Side-chain choices in an antibody against a cysteine methyltransferase

The target was a cysteine methyltransferase from Armatimonadota, or possibly one domain of it, and the binder was an antibody Fv. Every structure and outcome here was computed, and none rests on a binding measurement.

Target sequence: MGVKEDIFAVVRTIPRGMVLSYGQVAEMLPTGPMPARIVGQIMAQSPPDVPWQRVVARDGTLAIAKRSPAMAAQQRQLLESEGVTFDPAGRVNMDRHCWQTGGFVGGLFDDE

Starting antibody, with each chain numbered sequentially: VH: EVQLVQSGPELKKPGASVKVSCKASGYIFTSFSMNWVRQAPGQGLEWMGWINTDTGKPTYADDFKGRFVFSLDTSVSTAYLQISSLKAEDTAVYYCERMGGPSNWGQGTLVTVSS VL: DIQVTQSPSSLSASVGDRVTITCITSTDAHYNLNWYQQKPGKVPKLLISGASNLEPGVPSRFSGSGSGTDFTLTISSLQPEDVATYYCLQLSYTTDTFGQGTKVEIK

The site combined helices and loops. The light chain lay against target Arg76, Gln77, Glu80, Ser81 and the loop that follows. The heavy chain covered target Pro15, Met18, Asp95, Trp99 and Gln100, and both chains reached target Arg16 and Arg96. Each variant was built on the running best and compared with it.

Light-chain Gly50Glu ranked far worse. This CDR-L2 glycine had only grazed target Glu80 and Ser81, and the variant could not be reliably placed on the target. A glutamate probably brought both bulk and negative charge too close to that acidic helix.

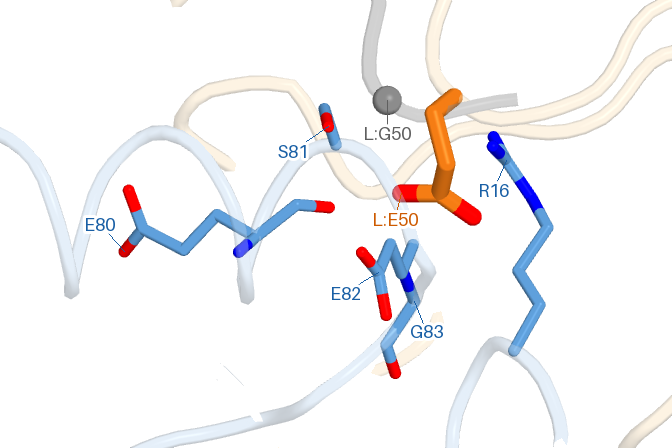
Light-chain Gly50Glu near target Glu80, Ser81 and Glu82, with the old side chain gray, the new one orange and target residues blue. Here and below, any dashes link polar atoms that lie close in one sampled model; the text counts only contacts that most of the models share.

Light-chain His30Lys left predicted binding essentially unchanged. In CDR-L1, histidine had rested against target Arg76 and Glu80 and hydrogen-bonded to the arginine. Lysine kept the packing but traded that bond for a positive charge near Arg76, without forming a salt bridge to Glu80.

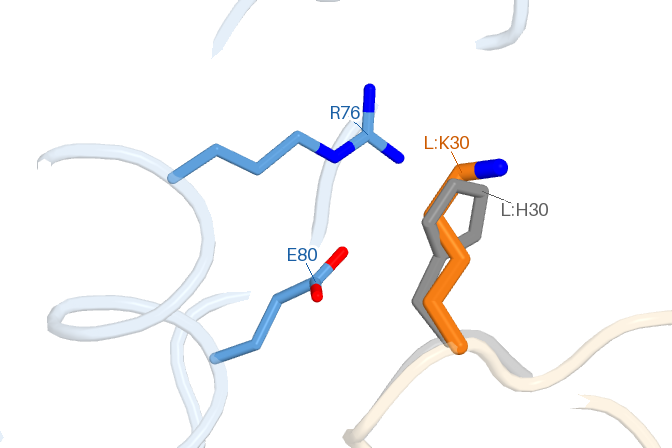
Light-chain His30Lys with target Arg76 and Glu80.

Light-chain Asn32His was predicted to be very harmful. The asparagine, also in CDR-L1, had lain against target Glu80 and hydrogen-bonded to the backbone of target Val84. No dependable complex emerged with histidine, whose rigid ring may have fitted poorly.

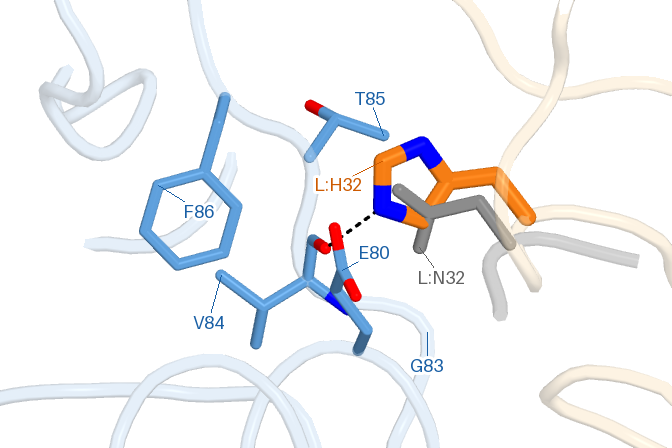
Light-chain Asn32His with target Glu80, Gly83, Val84 and Thr85.

Light-chain Asn32Leu ranked level with the running best. Leucine gave up the bond to target Val84 but nestled against target Glu80, Gly83 and Thr85, while contacts elsewhere came and went. Since leucine resembles asparagine in outline, shape seemed to matter more here than hydrogen bonding.

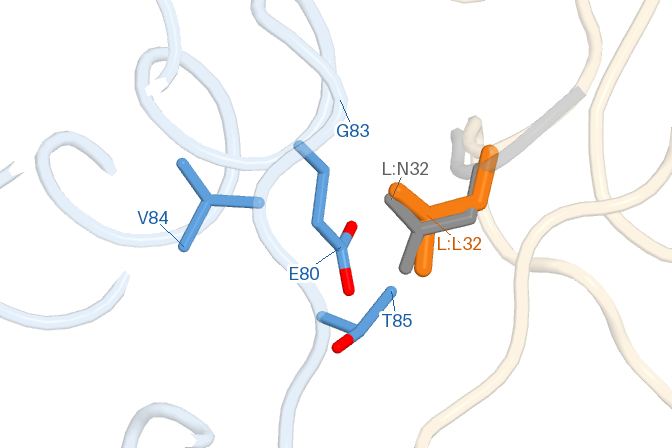
Light-chain Asn32Leu with target Glu80, Gly83, Val84 and Thr85.

With light-chain Asp96Tyr, predicted binding was much weaker. This CDR-L3 aspartate had formed a salt bridge with target Arg96, and the variant had no convincing pose. Tyrosine removed the charge and added a large ring, and either change could have been responsible.

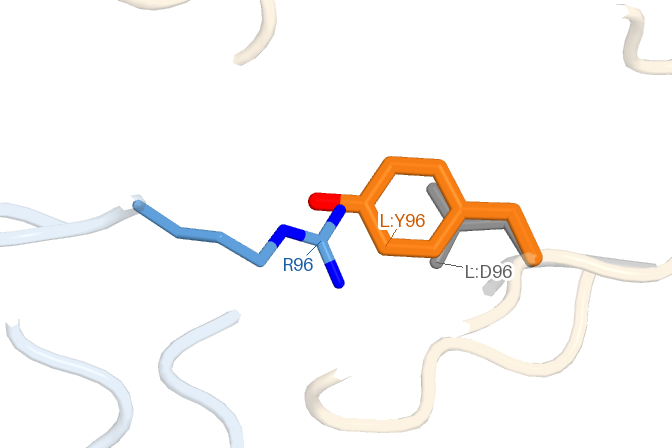
Light-chain Asp96Tyr, laid onto the earlier design's pose, with target Arg96.

Heavy-chain Ser33Asp + light-chain Asn32Leu + light-chain Gly50Asp ranked far worse. The CDR-H1 serine had only brushed target Arg96, and the new contacts were too uncertain to read. The leucine had been harmless alone, so suspicion fell on the aspartates. Light-chain Asp50 again put an acid beside target Glu80, but its effect was not isolated.

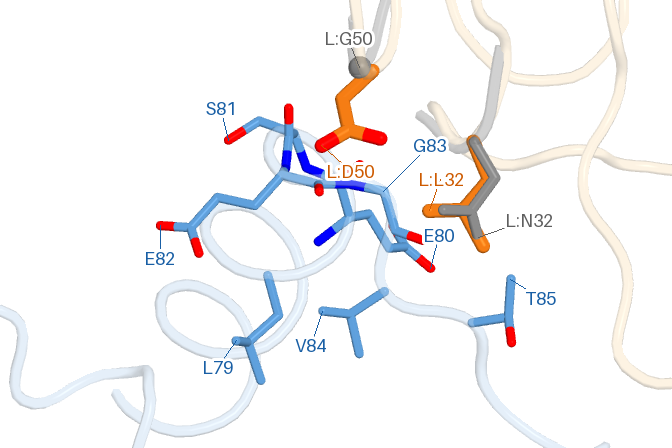
Light-chain Asn32Leu + Gly50Asp, laid onto the earlier design's pose, with target Glu80, Ser81, Gly83 and Val84.

Heavy-chain Ser31Asn was predicted to be harmless. The serine in CDR-H1 had sat against target Trp99, whereas asparagine only skimmed target Met18, Trp99 and Thr101. Heavy-chain Asn52 also lost its bond to the target Asp95 backbone. Neither contact appeared essential.

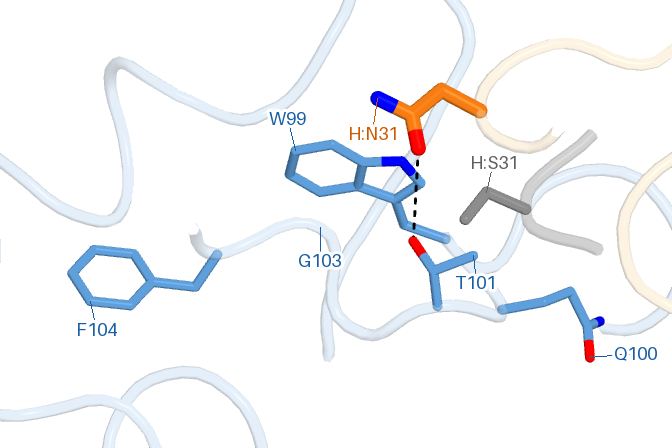
Heavy-chain Ser31Asn with target Trp99, Gln100 and Thr101.

Light-chain Tyr31Pro + Ser49Ile + Gly50Leu made predicted binding far weaker, leaving no trustworthy pose. Tyr31 had lain on target Gln77 and Glu80, bonding to the latter through its backbone, and framework Ser49 had hydrogen-bonded to target Arg16 and the Ser81 backbone. Proline lacks a backbone NH, isoleucine lacks a hydroxyl, and leucine needs far more room than glycine. Any of these might have mattered.

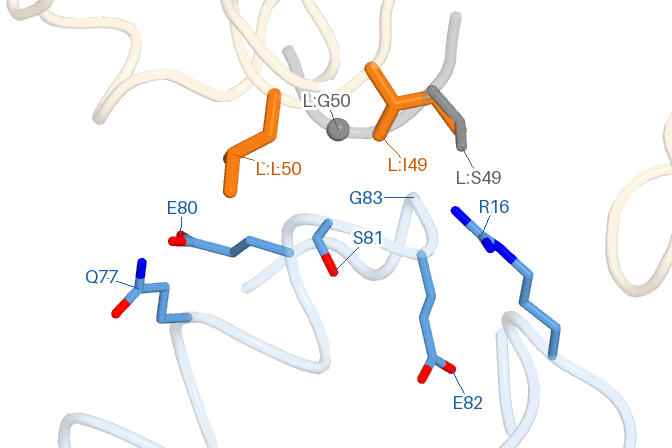
Light-chain Ser49Ile + Gly50Leu with target Arg16, Glu80 and Ser81.

Heavy-chain Ile28His ranked about the same. Neither side chain held a lasting contact with the target, so this CDR-H1 position probably lay outside the working interface. A new hydrogen bond from heavy-chain Ser33 to target Gln100 brought no evident benefit.

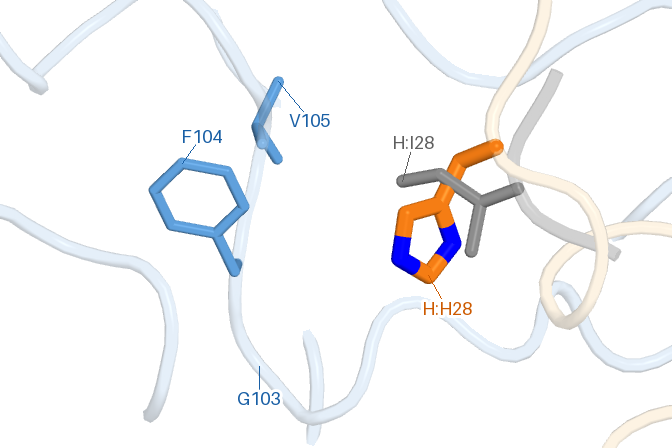
Heavy-chain Ile28His near target Gly103, Phe104 and Val105.

Light-chain Tyr31Ala made no real difference to predicted binding. Alanine lost the ring's packing on target Gln77 and Glu80 and kept only a glancing contact with the latter. Heavy-chain Ser33 and Thr53 gained bonds to target Gln100, which may have compensated, or the ring may simply have contributed little.

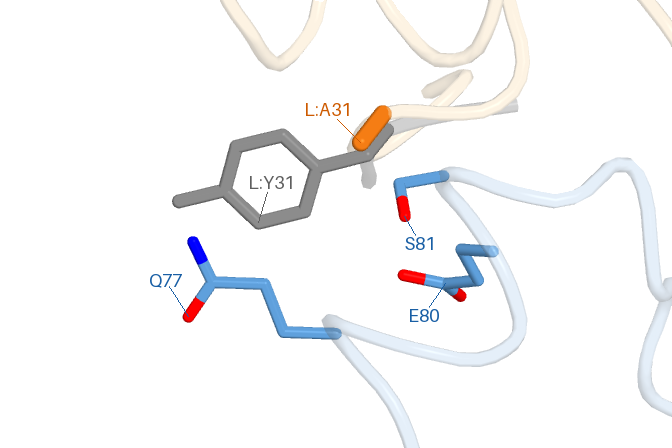
Light-chain Tyr31Ala with target Gln77, Glu80 and Ser81.

Heavy-chain Ser31Asp was predicted to be neutral. Serine's packing on target Trp99 gave way to faint contacts with target Met18, Trp99, Gln100 and Thr101. Nearby residues gained bonds to target Gln100 and lost contacts with target Met18 and Asp95. The position seemed indifferent among small polar side chains.

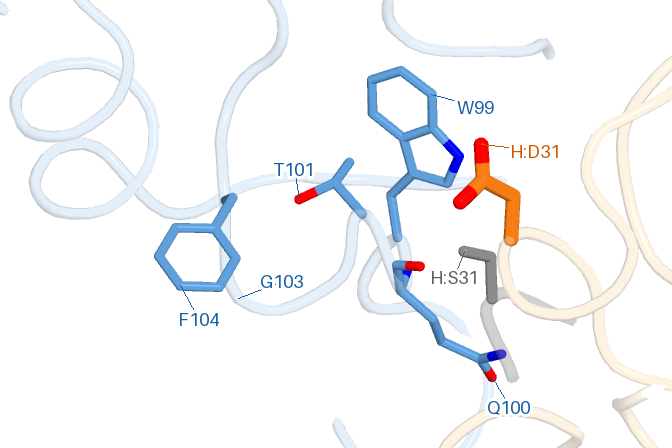
Heavy-chain Ser31Asp with target Trp99, Gln100 and Thr101.

Heavy-chain Ser33Asn ranked better and became the running best. Where serine had hardly reached target Arg96, asparagine hydrogen-bonded to that residue's backbone and to target Gln100. Earlier variants had bonded Ser33 to Gln100 without improving, so the advantage plausibly came from a longer amide spanning both partners.

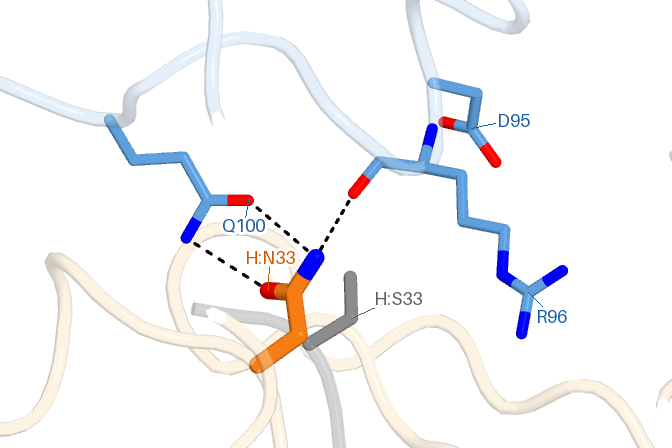
Heavy-chain Ser33Asn with target Asp95, Arg96 and Gln100.

Heavy-chain Asp54Asn + heavy-chain Gly100Ala + light-chain Asp96Asn ranked about the same and was not carried forward. In CDR-H2, Asn54 rested on target Gln100 as aspartate had. In CDR-H3, Ala100 met target Met18, where glycine had only grazed target Arg16. Light-chain Asn96 held target Arg96 by a hydrogen bond in place of the salt bridge, and heavy-chain Thr30, Asn33 and Asn52 lost bonds to target Gln100. Gains and losses may have cancelled, but the charge at light-chain position 96 was dispensable in this combination.

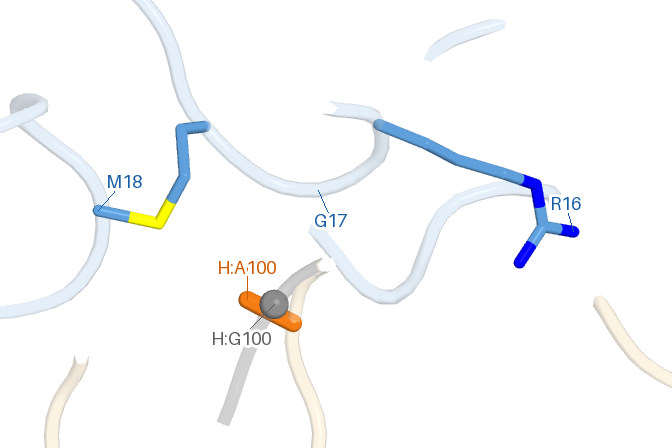
Heavy-chain Gly100Ala with target Arg16, Gly17 and Met18.

Light-chain Ser49Asn + Asn53Gln + Asp96Pro was predicted to be severely harmful, and its placement was unreliable. The substitutions replaced the serine bonded to target Arg16 and Ser81, a CDR-L2 asparagine just touching Ser81, and the aspartate paired with target Arg96. Proline offers an arginine no polar side chain and constrains the loop, making it a likely but unproven cause.

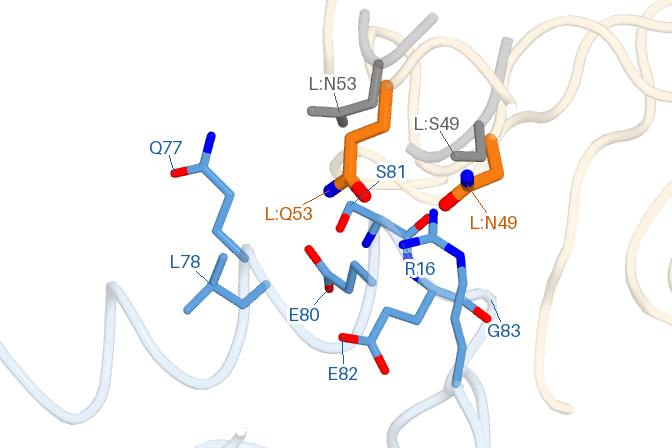
Light-chain Ser49Asn + Asn53Gln, laid onto the earlier design's pose, with target Arg16, Glu80 and Ser81.

Light-chain His30Arg strengthened predicted binding and joined heavy-chain Asn33 in the running best. Histidine in the previous running best had only packed against target Arg76 and Glu80. Arginine kept that packing and added a salt bridge to Glu80, despite the like charge of Arg76 nearby. Lysine had made no such bridge, which suggested that arginine's reach and broad guanidinium group mattered beyond charge alone.

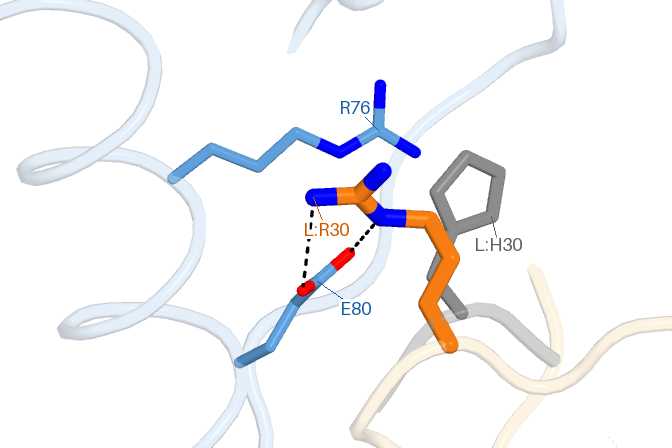
Light-chain His30Arg with target Arg76 and Glu80.

Heavy-chain Pro102Glu + light-chain Ser49Phe + light-chain Thr94Asp ranked better, and all three were carried forward. Phenylalanine exchanged serine's hydrogen bonds for packing on target Arg16, and aromatic rings often suit arginine. In CDR-H3, Glu102 came lightly against the same arginine, where proline had had no stable contact. In CDR-L3, Asp94 skimmed target Asn93 and Arg96 as threonine had, so both new acids lay near positive charges. Heavy-chain Gly101 gained a backbone bond to target Arg16, and heavy-chain Lys57 recovered its original salt bridge with target Asp95. No single substitution could be credited.

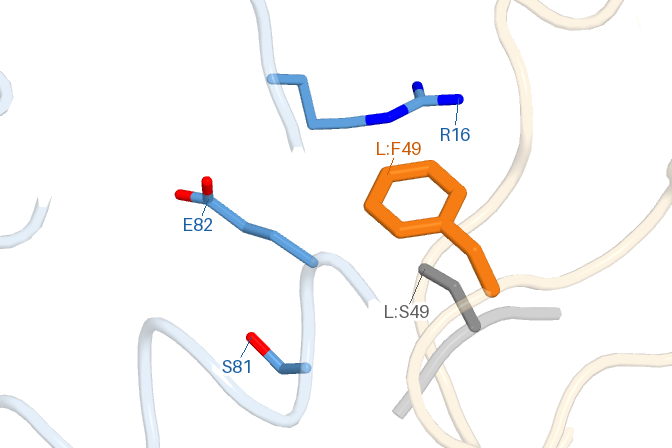
Light-chain Ser49Phe with target Arg16, Ser81 and Glu82.

The best design overall carried heavy-chain Ser33Asn + Pro102Glu and light-chain His30Arg + Ser49Phe + Thr94Asp. It ranked far better than the start, and its interface was predicted with confidence.

Final antibody: VH: EVQLVQSGPELKKPGASVKVSCKASGYIFTSFNMNWVRQAPGQGLEWMGWINTDTGKPTYADDFKGRFVFSLDTSVSTAYLQISSLKAEDTAVYYCERMGGESNWGQGTLVTVSS VL: DIQVTQSPSSLSASVGDRVTITCITSTDARYNLNWYQQKPGKVPKLLIFGASNLEPGVPSRFSGSGSGTDFTLTISSLQPEDVATYYCLQLSYDTDTFGQGTKVEIK

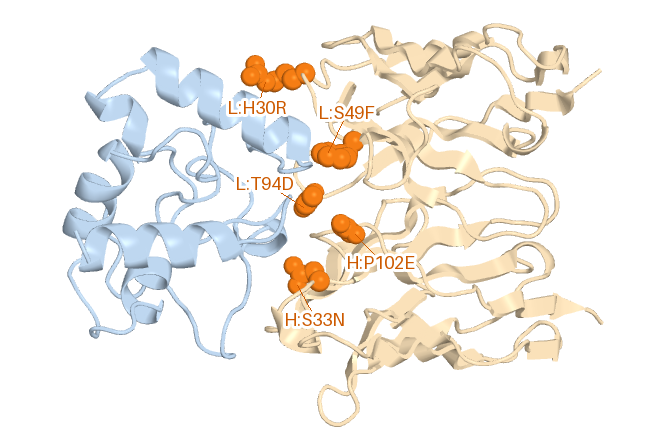
The whole final complex, with the target pale blue, the binder pale orange and side chains that differ from the start as orange spheres.

The predictions favored two substitutions on their own: an asparagine at heavy-chain 33, linking the target Arg96 backbone to Gln100, and an arginine at light-chain 30, pairing with target Glu80. As a group, they favored an aromatic ring at light-chain 49 and an acid at heavy-chain 102, both by target Arg16, with an acid at light-chain 94. Heavy-chain Phe32 on target Pro15 and Met18, heavy-chain Trp50 on target Asp95 and Arg96, and light-chain Tyr93 on target Phe86, Asp87 and Asn93 supplied further packing, though none was varied.

The predictions also favored a small polar partner for target Arg96 at light-chain 96, asparagine or leucine at light-chain 32, and glycine at light-chain 50, where every variant with a replacement ranked far worse. Heavy-chain 28 and 31 were tolerant, and light-chain 31 accepted alanine. The choices to avoid were histidine at light-chain 32, tyrosine and probably proline at light-chain 96, and acid or bulk at light-chain 50 beside the target's Glu80 helix.